Target, a polymerase beta nucleotidyltransferase domain-containing protein from Candidatus Wolfebacteria: MDEALIILFGSRAKGTARESSDFDVAVLKDHPIDYFGSEFGDMLRFMSEKFHMPYDRIDLVDLFDASPLLWHEAATHGKLLQGIEGQFVGFKIRAWKRFMGAQKLYRMRFTHLAEKMKTFT

Starting minibinder, 93 residues: LSDKDVAKIKSGRIKFAPRPGKPPPSRKALKLGEQLLSVVMAAGEKEKKALVAMIEEMISLYKNNPKFREYLQELTEDAENFVLILKAILRSA

Backbone model:
Amino acid sequence: MDEALIILFGSRAKGTARESSDFDVAVLKDHPIDYFGSEFGDMLRFMSEKFHMPYDRIDLVDLFDASPLLWHEAATHGKLLQGIEGQFVGFKIRAWKRFMGAQKLYRMRFTHLAEKMKTFT
Amino acid sequence: LSDKDVAKIKSGRIKFAPRPGKPPPSRKALKLGEQLLSVVMAAGEKEKKALVAMIEEMISLYKNNPKFREYLQELTEDAENFVLILKAILRSA
């Protein structure tokens, strides 16, 4: 059973893509993609064949250790290409929680930076 | 950097569009830029205006203050590209 989520996102998912646009494809597995083994190339070939995407225009993104912003972008207008719909709903909920949760820390950081900037005037 | 490049900023996952003769931004510059963009995207109208003003001041300080240039270089390991990221965020705001 493949428990991976494969999500089309970016301009192709929003309906704003041009013919020349890349296919932004996010993958969430229970482990990070091994870019140095065969897994990365195997996934590109799989996506190209199954979803009829030009191999050299697939922009594959691993969500395993991805930032809250990247999760947010995949979740907001993403379309599930493969995976369990209930797990995709769970992913979207976690993405929203991660995005909103990170905001407090980031705002504190930039408030501090703004105060530091005053010391250079 | 285009607005699309800024929107795709990642710690090694969002591809940086190649520019002839220029190295890609440092990981620290990209990460800090991504965090700032995240706050800008989540901000309400008043907060967004304050963030834009802060970004504009950073660019001005970078241009006019050698000590701030040193500070920003230490903070980001790549102040020059971080300023380009800031300008891209302004275009998208």

The site is largely helical. Binder helix 1 lies against target L69 and the stretch from F99 to F110, helices 2 and 3 cover the target's R107 to F120, and a strand reaches target L70 and D59. All structures and binding outcomes here are computed, not measured. Mutations are always in the binder, and each mutant is compared with the parent sequence, meaning the best design so far.

The first mutant, E to A at position 47 with F to Y at 68, models as a much weaker binder. No reliable pose emerges. Alanine cannot keep E47's salt bridge to target R107, and tyrosine adds a hydroxyl where F68 packs against target M117 and F120. Either could be costly.

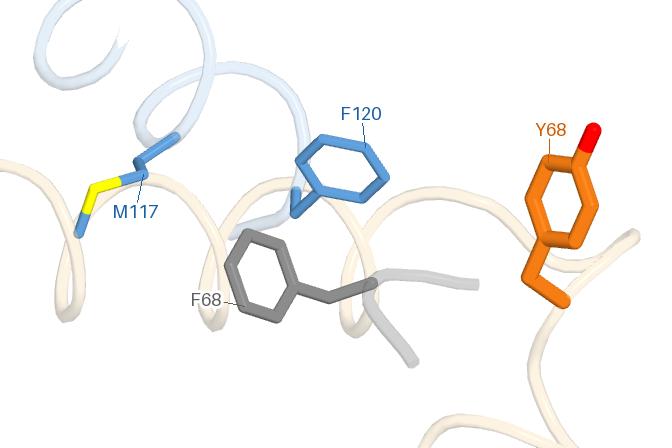
F to Y at position 68, overlaid on the parent pose, with the old side chain gray, the new one orange, and target M117 and F120 blue. Here and below, any dashes link polar atoms that lie close in one sampled model; the discussion ignores those that don't recur across predictions.

If L to A at position 32 and L to N at 36 are introduced, predicted binding weakens sharply. Both helix 1 leucines cover target F110, and L32 also meets R109. The mutant's placement is uncertain, but a small residue and a polar one would plausibly leave that ring poorly covered.

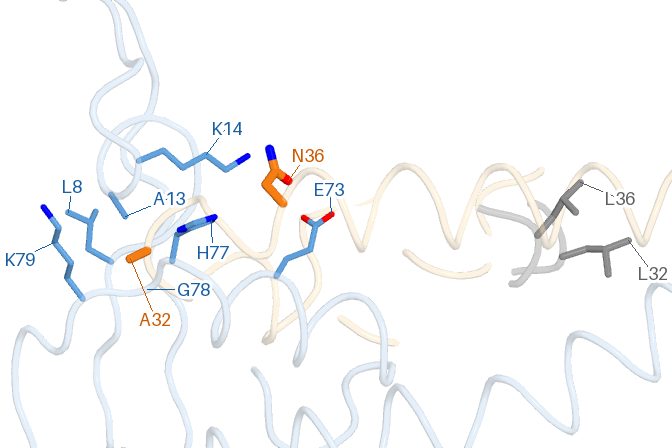
L to A at position 32 and L to N at 36, overlaid on the parent pose, with target residues including E73, H77 and K79.

The binder with L to I at position 32 and V to A at 39 is predicted to roughly match the parent sequence. I32 only grazes target R109 and F110, while A39 keeps F110 but loses Y106 and R107. New packing of binder D5 and I9 on target F40, and binder S38 on L69, may compensate. The parent stays.

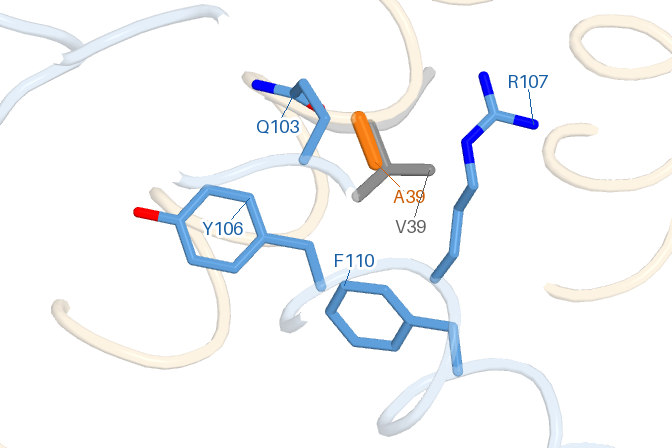
V to A at position 39, with target Q103, Y106, R107 and F110.

Combining V to A at position 39 with K to I at 67 gives a much weaker binder in the model, without a dependable pose. Since A39 was just tolerated, albeit with a different partner, suspicion falls on position 67. Lysine's flexible chain rests on target F120, a fit that branched isoleucine may not reproduce.

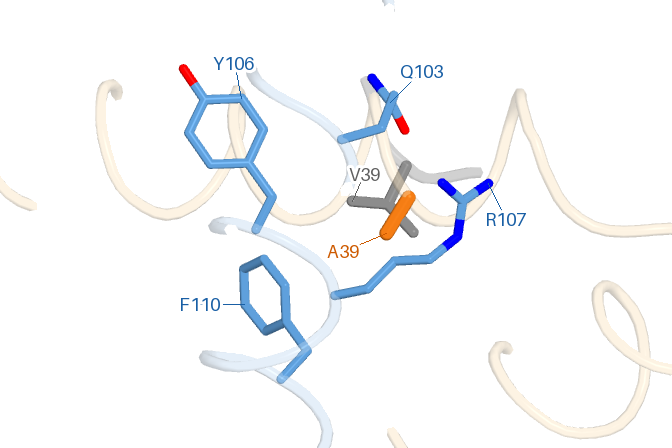
V to A at position 39, overlaid on the parent pose, near target Q103, Y106, R107 and F110.

With E to S at position 34 and F to I at 68, expected binding falls steeply. E34 hydrogen-bonds to target S67 and packs on L69, which serine may be too short to reach. Isoleucine removes the ring facing target M117 and F120. The complex is too uncertain to separate these effects.

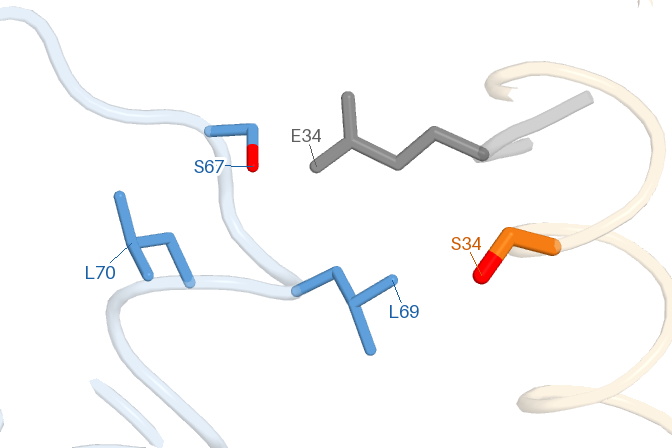
E to S at position 34, overlaid on the parent pose, near target S67, L69 and L70.

The mutant with Q to F at position 35 and V to G at 39 is predicted to fall far short of the parent sequence. F35 packs on target L105, Y106 and R109, but gives up glutamine's hydrogen bond to R109 and its contact with F110. G39 hardly reaches Y106, and glycine tends to destabilize helices. Binder L51 picks up target F110, but binder R13, L32 and E34 lose packing, suggesting a wider shift.

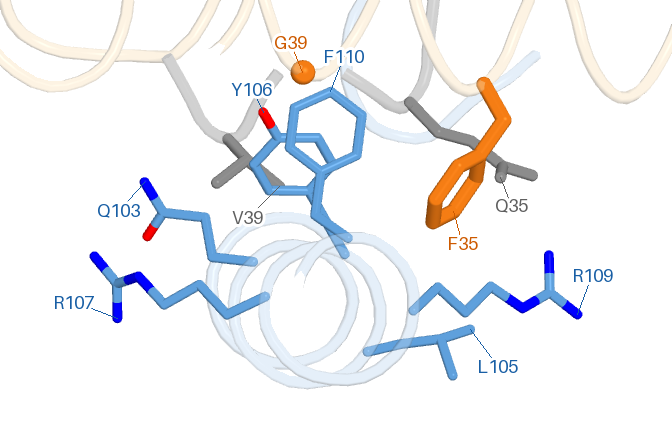
Q to F at position 35 and V to G at 39, with target residues including Y106, R109 and F110.

R to A at position 13 with F to L at 68 yields a far weaker modelled binder with no settled placement. Alanine lacks the long chain that R13 lays on target L70, and leucine offers target M117 and F120 less surface than phenylalanine does.

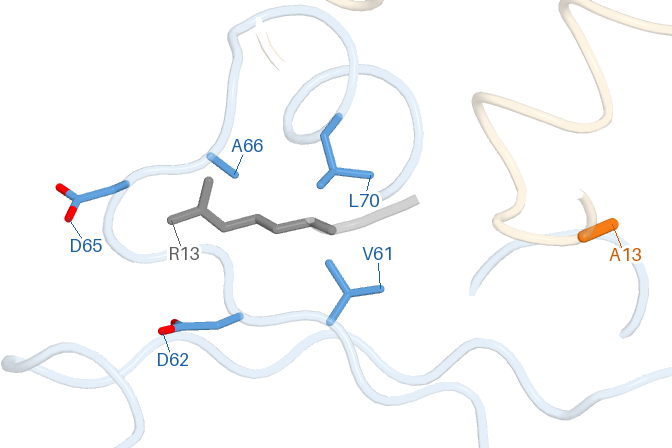
R to A at position 13, overlaid on the parent pose, near target V61, D62 and L70.

If K to R at position 8 and V to T at 39 go in, binding is predicted to drop heavily, and the pose is unresolved. K8 only brushes target D59, and arginine keeps its charge. Threonine puts a hydroxyl against target Y106, R107 and F110, which might be worse than simply shrinking to alanine.

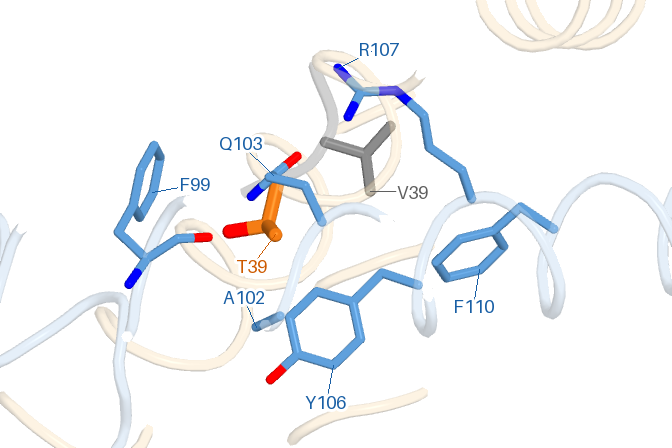
V to T at position 39, overlaid on the parent pose, near target Y106, R107 and F110.

The binder carrying A to N at position 42 and F to M at 68 is expected to underperform the parent badly. There is no trustworthy complex to inspect. A42 sits against target F99 and Q103, where asparagine may be too bulky, and methionine swaps the ring facing M117 and F120 for a flexible chain. Each F68 replacement so far has accompanied a large loss, though never on its own.

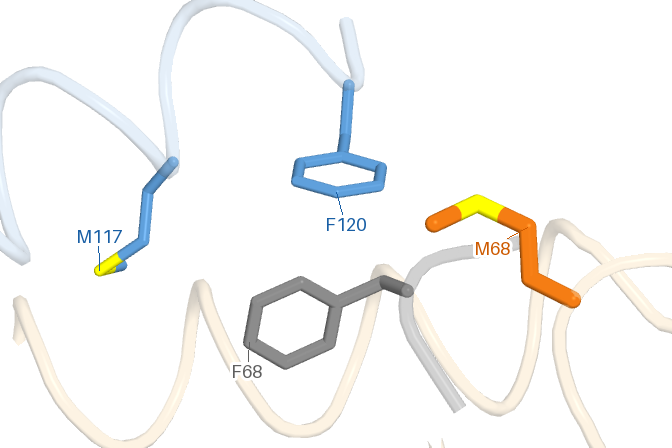
F to M at position 68, overlaid on the parent pose, beside target M117 and F120.

L to M at position 32 with M to E at 58 models as a much poorer binder, with no convincing pose. M32 stays hydrophobic near target R109 and F110. The likelier culprit is E58, which brings a charge to where methionine packs on target L113 and M117.

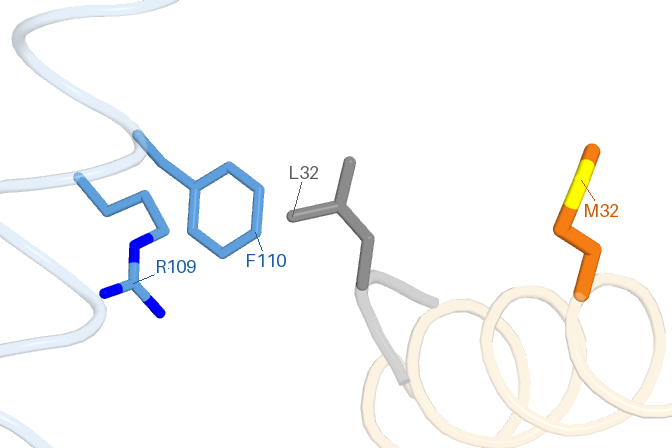
L to M at position 32, overlaid on the parent pose, beside target R109 and F110.

Introduce E to Q at position 34 and L to I at 75, and predicted binding weakens. Q34 loses the hydrogen bond to target S67 and only skims L69, perhaps because an amide is a weaker acceptor than a carboxylate. Position 75 has marginal contact with target L113 either way, though isoleucine could disturb helix 3.

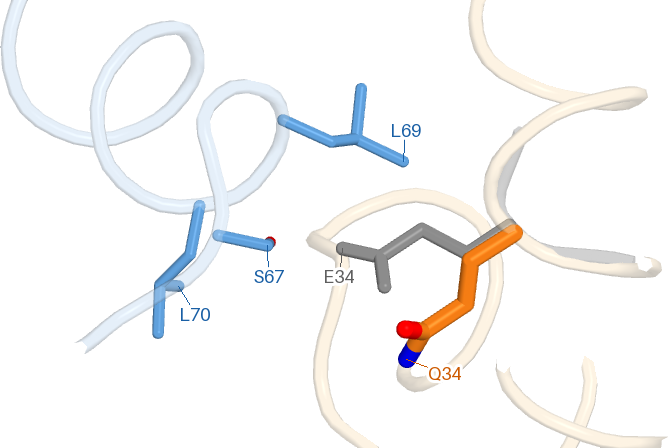
E to Q at position 34, with target S67, L69 and L70.

The mutant with M to F at position 54 and E to K at 57 is predicted to outbind the parent sequence. On helix 2, F54 keeps methionine's contacts with target F110, A114 and M117 and adds L113, so the ring plausibly fills this hydrophobic patch better. K57 packs on M117 as glutamate did. Elsewhere, binder K10 gains a backbone hydrogen bond to target K14, and binder S38 gains packing on L69 as E34 loses it. Both mutations carry forward into the new parent.

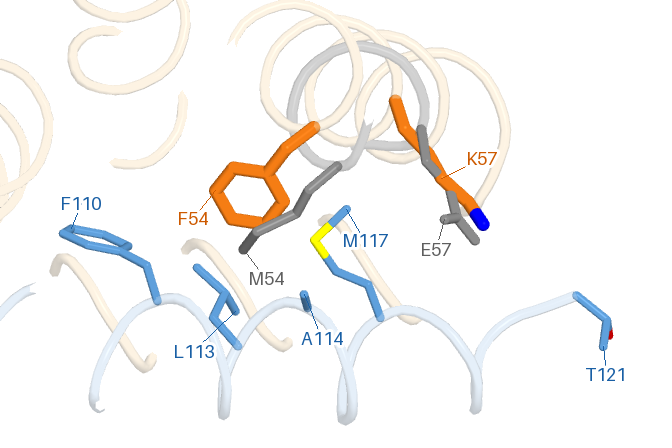
M to F at position 54 and E to K at 57, with target F110, L113, A114, M117 and T121.

Q to D at position 73 with L to A at 86 gives a stronger binder in the model. Neither position, on helices 3 and 4, makes steady target contact before or after. Meanwhile, binder K10 takes over the salt bridges that K8 makes in the parent to target D22, D24 and D59. The effect is presumably indirect, and the contacts don't reveal how it arises. This mutant becomes the parent.

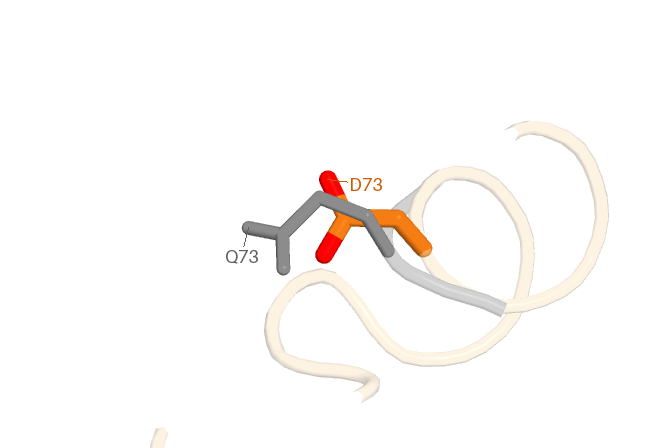
Q to D at position 73, with no target residue near enough to draw.

If E to L at position 47 and N to L at 65 are added, predicted binding stays about the same. L47 gives up the salt bridge to target R107. In the loop, L65 packs on target F120, which asparagine hardly reached, while binder L61 loses that contact. Gains and losses may cancel, and the parent is kept.

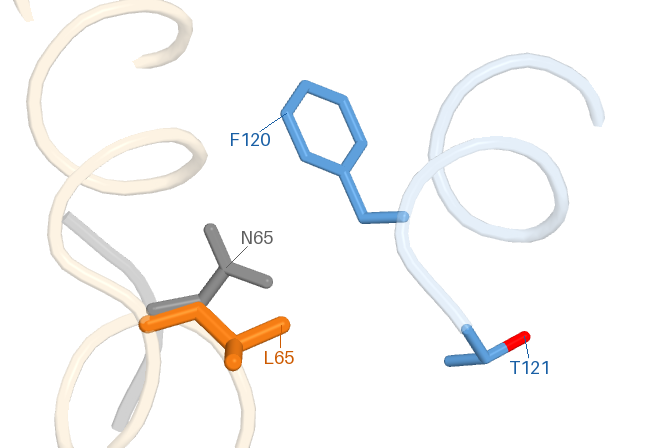
N to L at position 65, with target F120 and T121.

The binder with E to R at position 34 and E to A at 47 is expected to trail the parent by a wide margin. Position 34 only grazes target S67 and L69 with either residue. A47 loses target R107, though the previous mutant tolerated losing that bridge. Binder K10 also lets go of target D22, D24 and D59, with K8 recovering only D59, which may matter more.

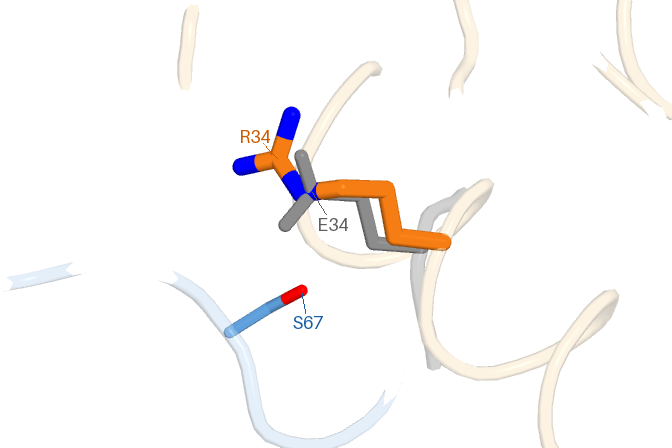
E to R at position 34, with target S67.

R to Q at position 13 with F to L at 54 makes a far weaker modelled binder. In this parent, R13 packs on target F9, V61 and L70 and forms salt bridges with D24 and D59. Neutral glutamine retains only faint contact. L54 keeps target A114 and M117 but loses F110 and L113, and binder K10's bridges vanish too. Both ends of the interface suffer, so neither mutation can take sole blame.

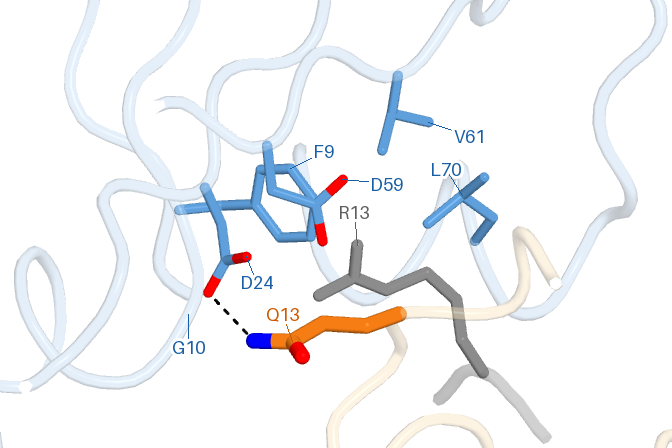
R to Q at position 13, with target F9, G10, D24, D59, V61 and L70.

With K to E at position 57 and F to E at 82, binding is predicted to weaken greatly. E57 actually packs on target M117 more than lysine does here, while E82 loses a slight contact with target F110. Binder L32 and E34 regain contacts, but K10's bridges disappear. A charge replacing the helix 4 ring may upset the binder's own core, though the contacts can't establish that.

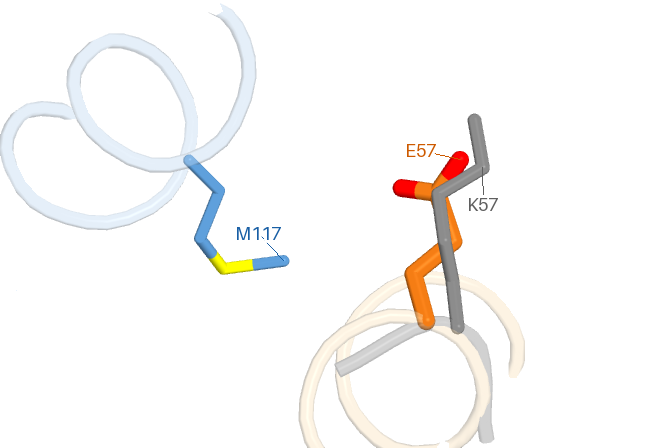
K to E at position 57, with target M117.

The best design overall has M to F at position 54, E to K at 57, Q to D at 73 and L to A at 86. It is predicted to bind far better than the start, with a confidently modelled interface.

Final sequence: LSDKDVAKIKSGRIKFAPRPGKPPPSRKALKLGEQLLSVVMAAGEKEKKALVAFIEKMISLYKNNPKFREYLDELTEDAENFVLIAKAILRSA

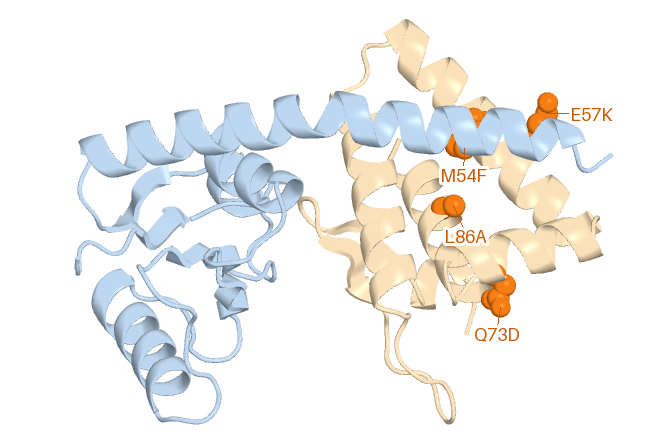
The final complex, target pale blue and binder pale orange, with side chains that differ from the start as orange spheres.

For this target, the predictions favor hydrophobic cover from F110 to F120: binder L36 on F110, an aromatic F54 spanning F110, L113, A114 and M117, and M58, L61, K67, F68 and Y71 around M117 and F120. They also favor long, positive side chains at binder positions 10, 13 and 15, facing the acidic patch of target D22, D24 and D59. Along binder helix 1, the preferred pattern is hydrogen bonding from Q35 and S38 to target R109 and Q103, L37 and M41 on L69, and small nonpolar residues at 39 and 42. Binder E47's bridge to target R107 looks negotiable.

The models argue against replacing binder F68, removing the charge at 13, putting glycine or threonine at 39, or adding polar or charged groups at 36, 42, 58 or 82. Because every mutation came paired with another, these position-by-position preferences remain inferences.